Designing a minibinder for an invasion associated locus B family protein

This site posed a problem of mixed chemistry: aromatic rings sat among acidic and basic side chains, and covering a charge costs energy unless something replaces the water around it. The target was an invasion associated locus B family protein from Sphingomonadales. All structures and binding effects here were computed, not measured.

Target sequence: MLLRPHLLICALSLGSAAPVAAQQAVPAAPRTVAGASKFIQDMLTRGTAVAKPWPGFVRSSRITSVGVKGGCLVTLTLADKSALSVKLDQVVAIRPLYSANAPQASVEIKGGAQPYEGLDIFVGDNDAVRRVGDALEFMRQSCDPSAKTGF

Starting binder, 78 residues: MSYAEFYKLFAGLDEDEAAEEMREFYNEHKDKFPDVTDEDLEKFAELVLQSLDEAERDVVIFEFYRHLTGDDYFRRFR

In silico complex, binder last:
């Protein structure tokens, strides 16, 4: 007879002690494109996130708003009133660039940002970089499959 | 020199003072950065002068450091 560790863990929430032998992490909330989109919008509009397109001596500019269309088109409105768009289905790589010295930590986005080869998003600290990077990568991976599923 | 030590050179400086600090640092040390030109320096100085706030300014200072140290030279400023 198998114990259901998940059910025993749920019983712990009622104040009883559960067996320690099943020390599995509590399941995380399911990731969704809508949740990732809202997270990105919230994180990048807190007033310190900066977008730097590359290559070249292109001005870096603070992000003032974020739009997400269909889970695959991310549009950044910048403090200089211009806009940058990222087509997640055309992104080649998303890489966190961690730093010991905030605010220099950034998420590197390679591809998808025409006419630029890529875009760096500076978001403050390494935890923010990790979380934003994870959300963007989830959205990127979900782009093509969501179209195929018909949802 | 670590970025933390480098960034201290710019502590408390406004955009004009930061641009001048970039010039002073480069002119003092340019023999150590043979792949960085006077033209590159002036472009960073222009970028920091165009910064609207501290967050934008700090990114320019960081990109200058990366350019000097060669970390992303071929991707960012070619």

Each variant carried two substitutions in the binder and was compared with the reference, the best design up to that point.

The binder bearing methionine in place of Val59 and isoleucine in place of Arg76 was predicted to engage the target far less tightly than the starting design. It found no reliable binding position. Val59 had rested against the target's Val50, Ser60 and Phe122, while Arg76 had formed salt bridges with the target's Glu108 and Asp120, which isoleucine cannot do.

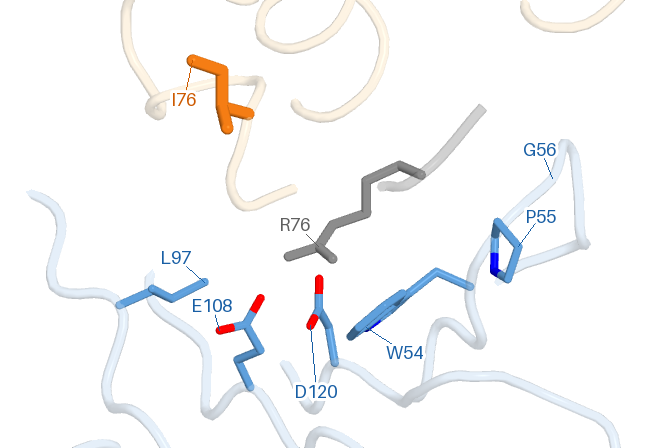
Isoleucine (orange) in place of Arg76 (gray), laid onto the earlier pose near the target's Trp54, Glu108 and Asp120 (blue). The close-ups each come from a single predicted structure, whose polar contacts are dashed; the text counts only contacts that most of the models share.

After threonine in place of Val60 and tyrosine in place of Phe62, the binder was predicted to bind more tightly. Thr60, like valine, only grazed the target's Ser60, and Tyr62 kept a ring against the target's Gln104 and Phe122. The added hydroxyls may have suited these partly polar surroundings, though the contacts hardly explained the gain. This variant became the reference.

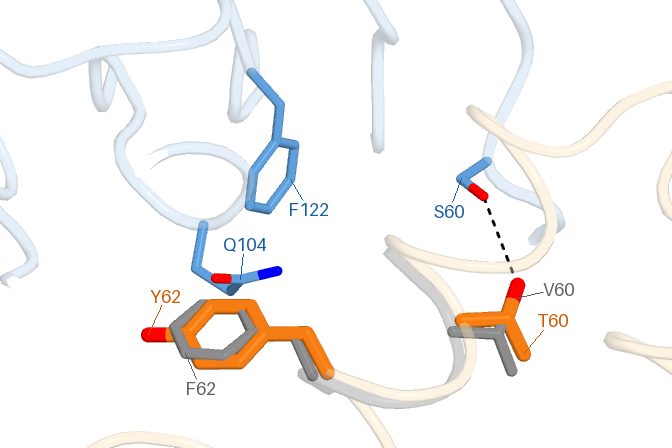
Thr60 and Tyr62 by the target's Ser60, Gln104 and Phe122.

With lysine in place of Glu56 and tryptophan in place of Glu63, predicted binding appeared greatly diminished. No dependable pose emerged. Glu56, on helix 4, had paired with the target's Arg59 and hydrogen bonded to its Ser61 and the backbone of its Arg62, so lysine probably met repulsion. Removing Glu63 from beside the target's like-charged Asp120 brought no rescue.

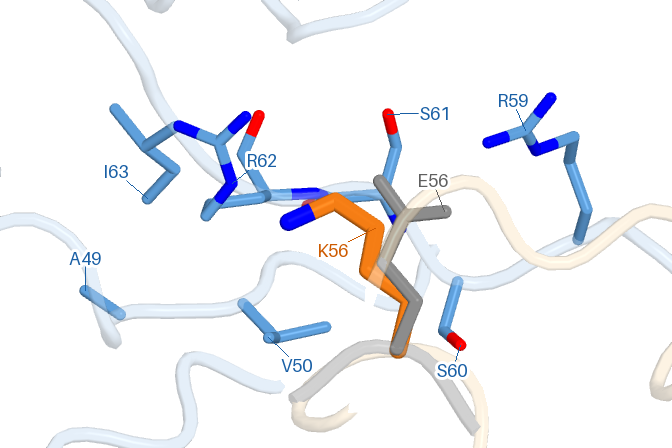
Lysine in place of Glu56, overlaid on the earlier pose near the target's Arg59 and Arg62.

The variant with tyrosine in place of Val59 and aspartate in place of Arg66 badly underperformed the reference in predicted binding. Tyr59 reached the backbone of the target's Pro103 with a hydrogen bond but left the target's Ser60. Position 66 had no lasting contact either way. Both larger residues tried at 59 had now fared poorly, suggesting limited room.

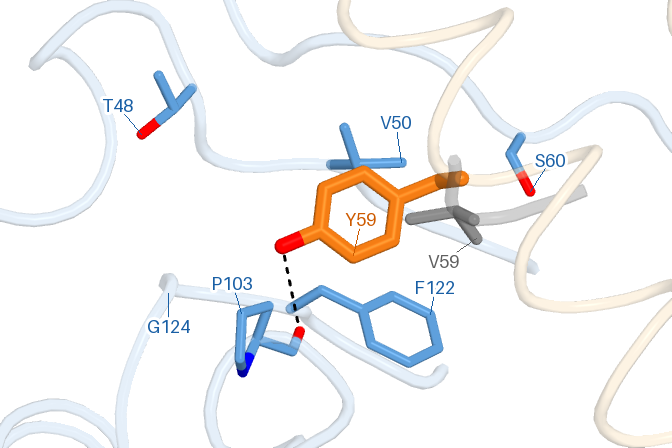
Tyrosine in place of Val59 among the target's Val50, Pro103 and Phe122.

For predicted binding, tyrosine in place of Leu47 with leucine in place of Arg76 was strongly detrimental. Tyr47 added a hydrogen bond to the backbone of the target's Phe57. Leu76, however, lost all of arginine's contacts, with the target's Trp54, Gly56, Glu108 and Asp120, the likelier cause.

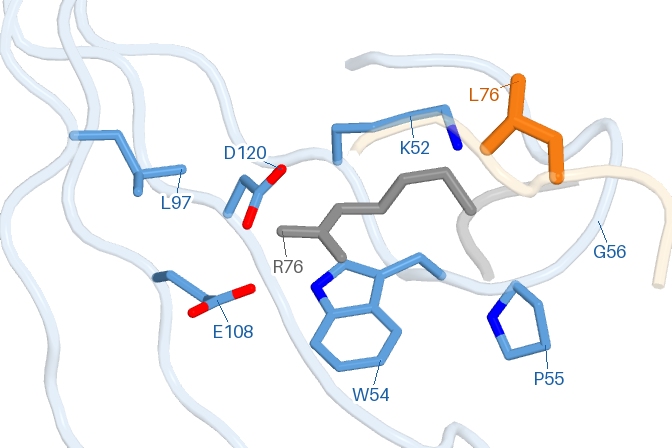
Leucine in place of Arg76 near the target's Trp54, Glu108 and Asp120.

With arginine in place of Leu47 and lysine in place of Glu56, the modelled association seemed to deteriorate sharply. The binder had no convincing placement. Both original residues had touched the target's Arg59, so both new positive charges presumably faced another.

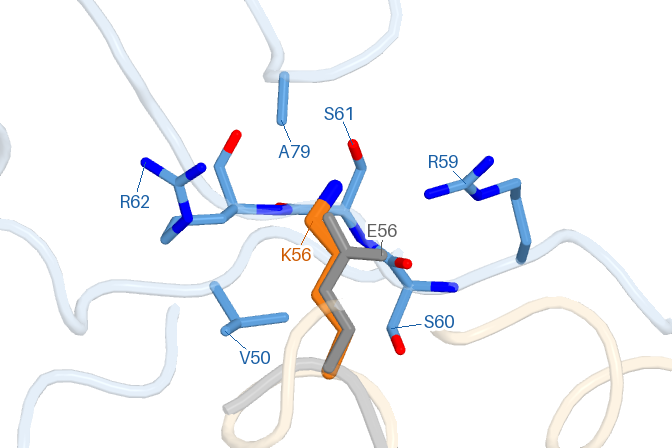
Lysine in place of Glu56, superimposed on the earlier pose by the target's Arg59 and Arg62.

The binder bearing leucine in place of Asp53 and arginine in place of Glu56 was expected to engage the target much less tightly than the reference. Its position was again uncertain. The two acids had formed salt bridges with the target's Arg62 and Arg59, respectively, and neither replacement could offset those charges.

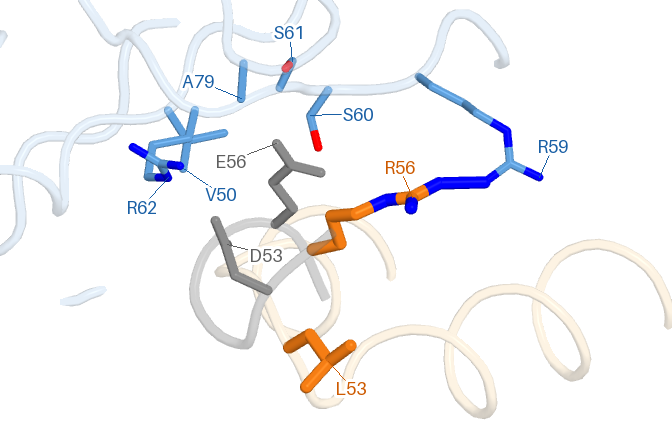
Leu53 and Arg56 near the target's Arg59 and Arg62.

After arginine in place of Ala4 and valine in place of Leu52, the binder was predicted to bind more loosely. Position 4 still just brushed the target's Asn101. Leu52 had reached from a loop to the target's Arg59, Ala79 and Asp80, whereas valine, apparently too short, only skimmed Arg59.

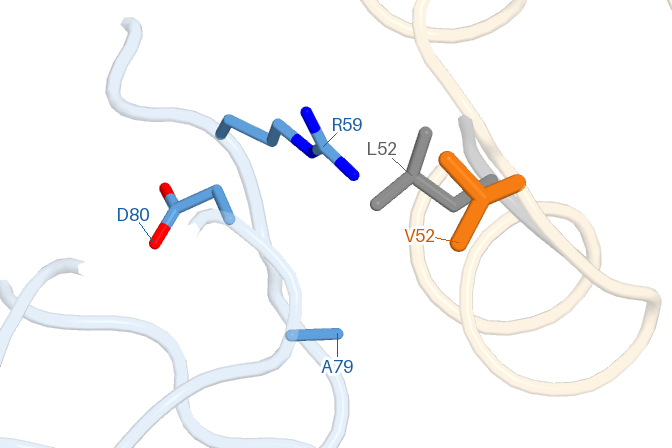
Valine in place of Leu52 beside the target's Arg59, Ala79 and Asp80.

In the presence of methionine in place of Leu47 and tyrosine in place of Asp53, computed binding appeared diminished. Methionine preserved the packing on the target's Phe57 and Arg59. Tyrosine lay against the target's Arg62 and Ala79 but gave up the salt bridge, and may have displaced the binder's Leu52, which lost its contacts.

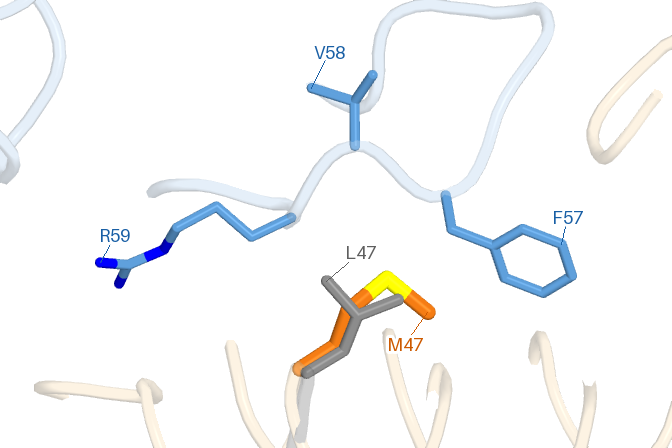
Methionine in place of Leu47 against the target's Phe57, Val58 and Arg59.

The variant with glutamine in place of Glu56 and glutamate in place of Arg75 fell far short of the reference in predicted binding. Gln56 hydrogen bonded to the backbone of the target's Ser60 but lost the salt bridge to its Arg59. A new bridge from the binder's Glu63 to the target's Lys52 did not compensate. Position 75 stayed peripheral, and glutamine is close to glutamate in size, so the missing charge at 56 probably mattered.

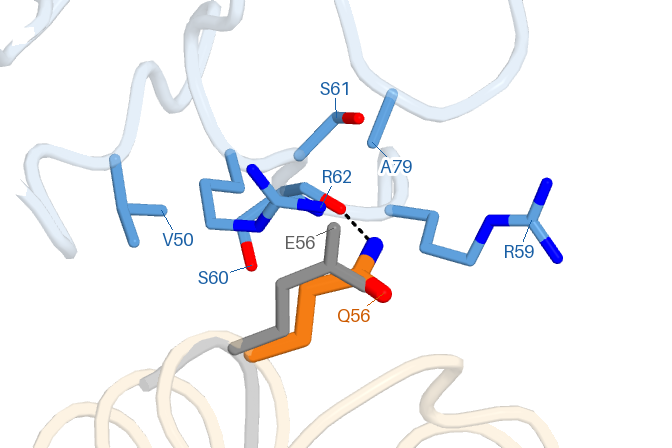
Glutamine in place of Glu56 by the target's Arg59, Ser60 and Ser61.

Isoleucine in place of Glu56 with phenylalanine in place of Tyr62 was computed to be very detrimental to binding. The restored Phe62 kept the same partners. Ile56 lay against the target's Val50, Ser61 and Arg62, and the binder's Leu52 came away. Nonpolar packing seemed a poor exchange for the acid's salt bridge and hydrogen bonds.

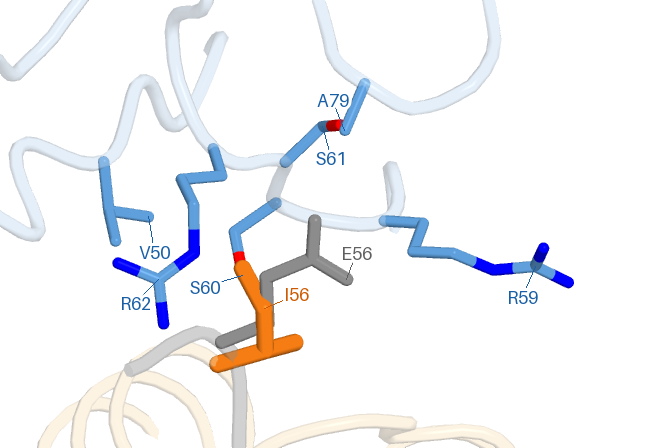
Isoleucine in place of Glu56 near the target's Val50, Ser61 and Arg62.

With arginine in place of Glu56 and tryptophan in place of Phe77, the predicted association worsened greatly. No trustworthy pose was found, as with every positive residue tried at 56. That obscured any effect of enlarging Phe77, which had touched the target's Lys52 and Phe57.

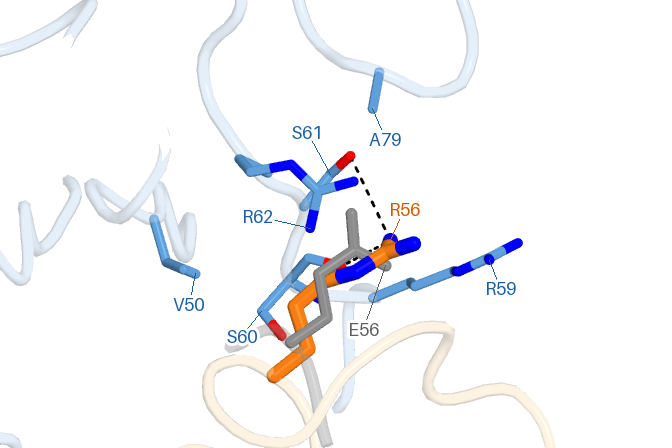
Arginine in place of Glu56 near the target's Arg59 and Arg62.

The binder bearing proline in place of Gln50 and methionine in place of Arg75 was predicted to hold the target far less tightly than the reference. Pro50 gained packing and a backbone hydrogen bond with the target's Arg59, while Met75 lost a faint contact with the target's Pro55. Proline may have distorted the end of helix 3, since nearby Leu52 lost the target's Arg59 and Asp80.

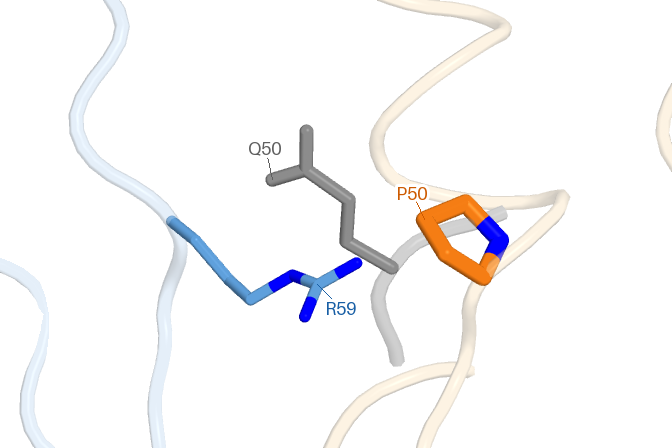
Proline in place of Gln50 beside the target's Arg59.

After phenylalanine in place of Tyr3 and arginine in place of Tyr62, the model suggested much looser binding. Phe3 settled against the target's Asn101, and Arg62 of the binder added hydrogen bonds to the target's Ser99 and Gln104 backbone. These gains did not explain the decline, though an aromatic ring may suit the target's Phe122 better than a flexible, charged chain.

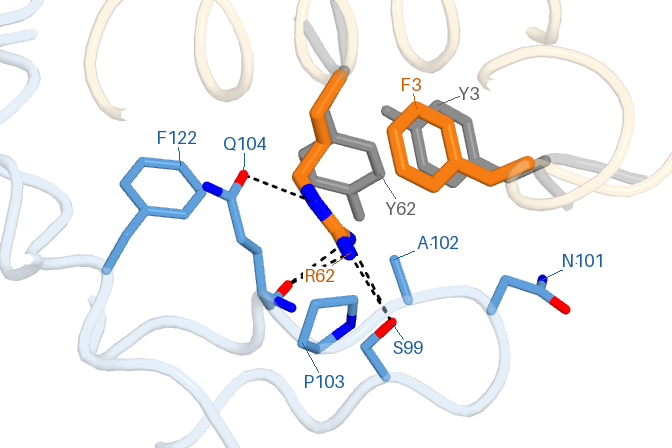
The binder's Phe3 and Arg62 near the target's Ser99, Asn101, Gln104 and Phe122.

With tyrosine in place of Leu47 and serine in place of Glu56, modelled binding appeared heavily diminished. Tyr47 again hydrogen bonded to the backbone of the target's Phe57. Ser56, short and uncharged, lost the target's Arg59 and scarcely reached its Ser60, Ser61 and Arg62.

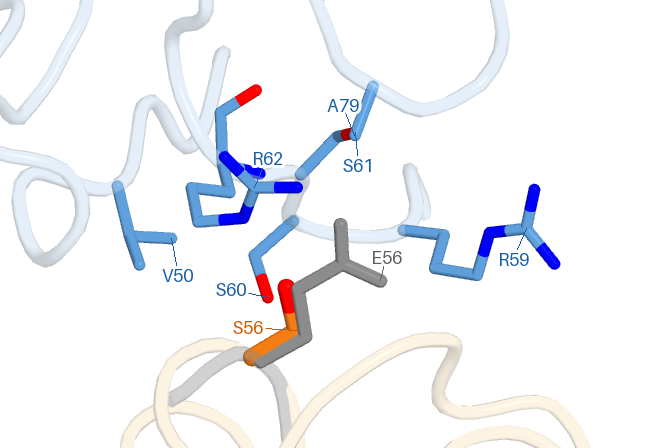
Serine in place of Glu56 by the target's Arg59, Ser60, Ser61 and Arg62.

The variant with serine in place of Leu49 and phenylalanine in place of His67 outperformed the reference in predicted binding. Position 49 stayed clear of the target. Phe67 met the target's Phe57, which histidine had not steadily touched, and the binder's Arg76 gained a backbone hydrogen bond to the target's Lys52. Fuller burial of Phe57 was a plausible reason, although neither substitution was tested alone. This became the new reference.

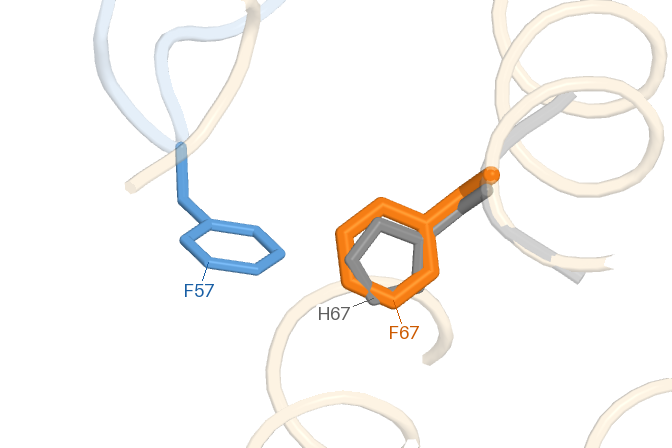
Phenylalanine in place of His67 by the target's Phe57, with the old binder laid onto the new pose.

For predicted binding, glutamate in place of Ala4 with leucine in place of Phe6 was detrimental. Neither helix 1 position held a contact before or after, yet the binder's Arg76 and Phe77 both lost the target's Lys52. The effect was presumably indirect.

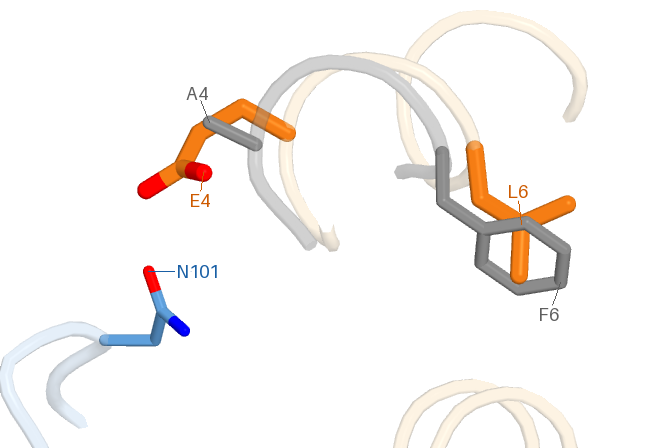
Glu4 and Leu6 shown with the target's Asn101.

With tryptophan in place of Phe67 and leucine in place of Phe77, the computed association seemed to deteriorate. Trp67 still touched the target's Phe57, but Leu77 traded the target's Lys52, Gly56 and Phe57 for its Trp54. Positions 76 and 77 both lost their backbone hydrogen bonds, suggesting that helix 5 had shifted.

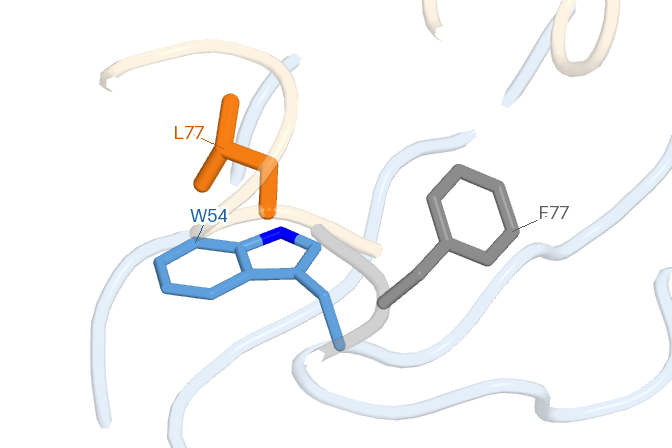
Leucine in place of Phe77 near the target's Trp54, with the old binder laid onto the new pose.

The best design overall carried Ser49, Thr60, Tyr62 and Phe67, and was predicted to bind better than the start, with a confidently modelled interface.

Its sequence: MSYAEFYKLFAGLDEDEAAEEMREFYNEHKDKFPDVTDEDLEKFAELVSQSLDEAERDVTIYEFYRFLTGDDYFRRFR

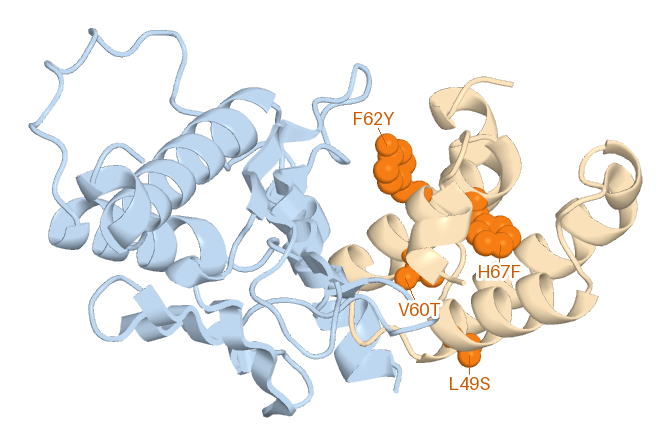
The final complex, with the target pale blue, the binder pale orange and the changed side chains as orange spheres.

Because substitutions came in pairs, the lessons for single positions remained inferences. The predictions most consistently favored glutamate at binder position 56, facing the target's Arg59, since every positive, neutral polar or nonpolar replacement accompanied a large decline. They also favored Asp53 opposite the target's Arg62, and Arg76 opposite its Glu108 and Asp120.

For packing, the predictions favored surrounding the target's Phe57 with the binder's Phe44, Leu47, Phe67 and Phe77, keeping leucine's reach at 52, and placing compact Val59 and aromatic Tyr62 against the target's Phe122. They argued against positive charges near the target's arginines, bulk at 59, proline at 50, and trading a salt bridge for extra packing or a stray hydrogen bond.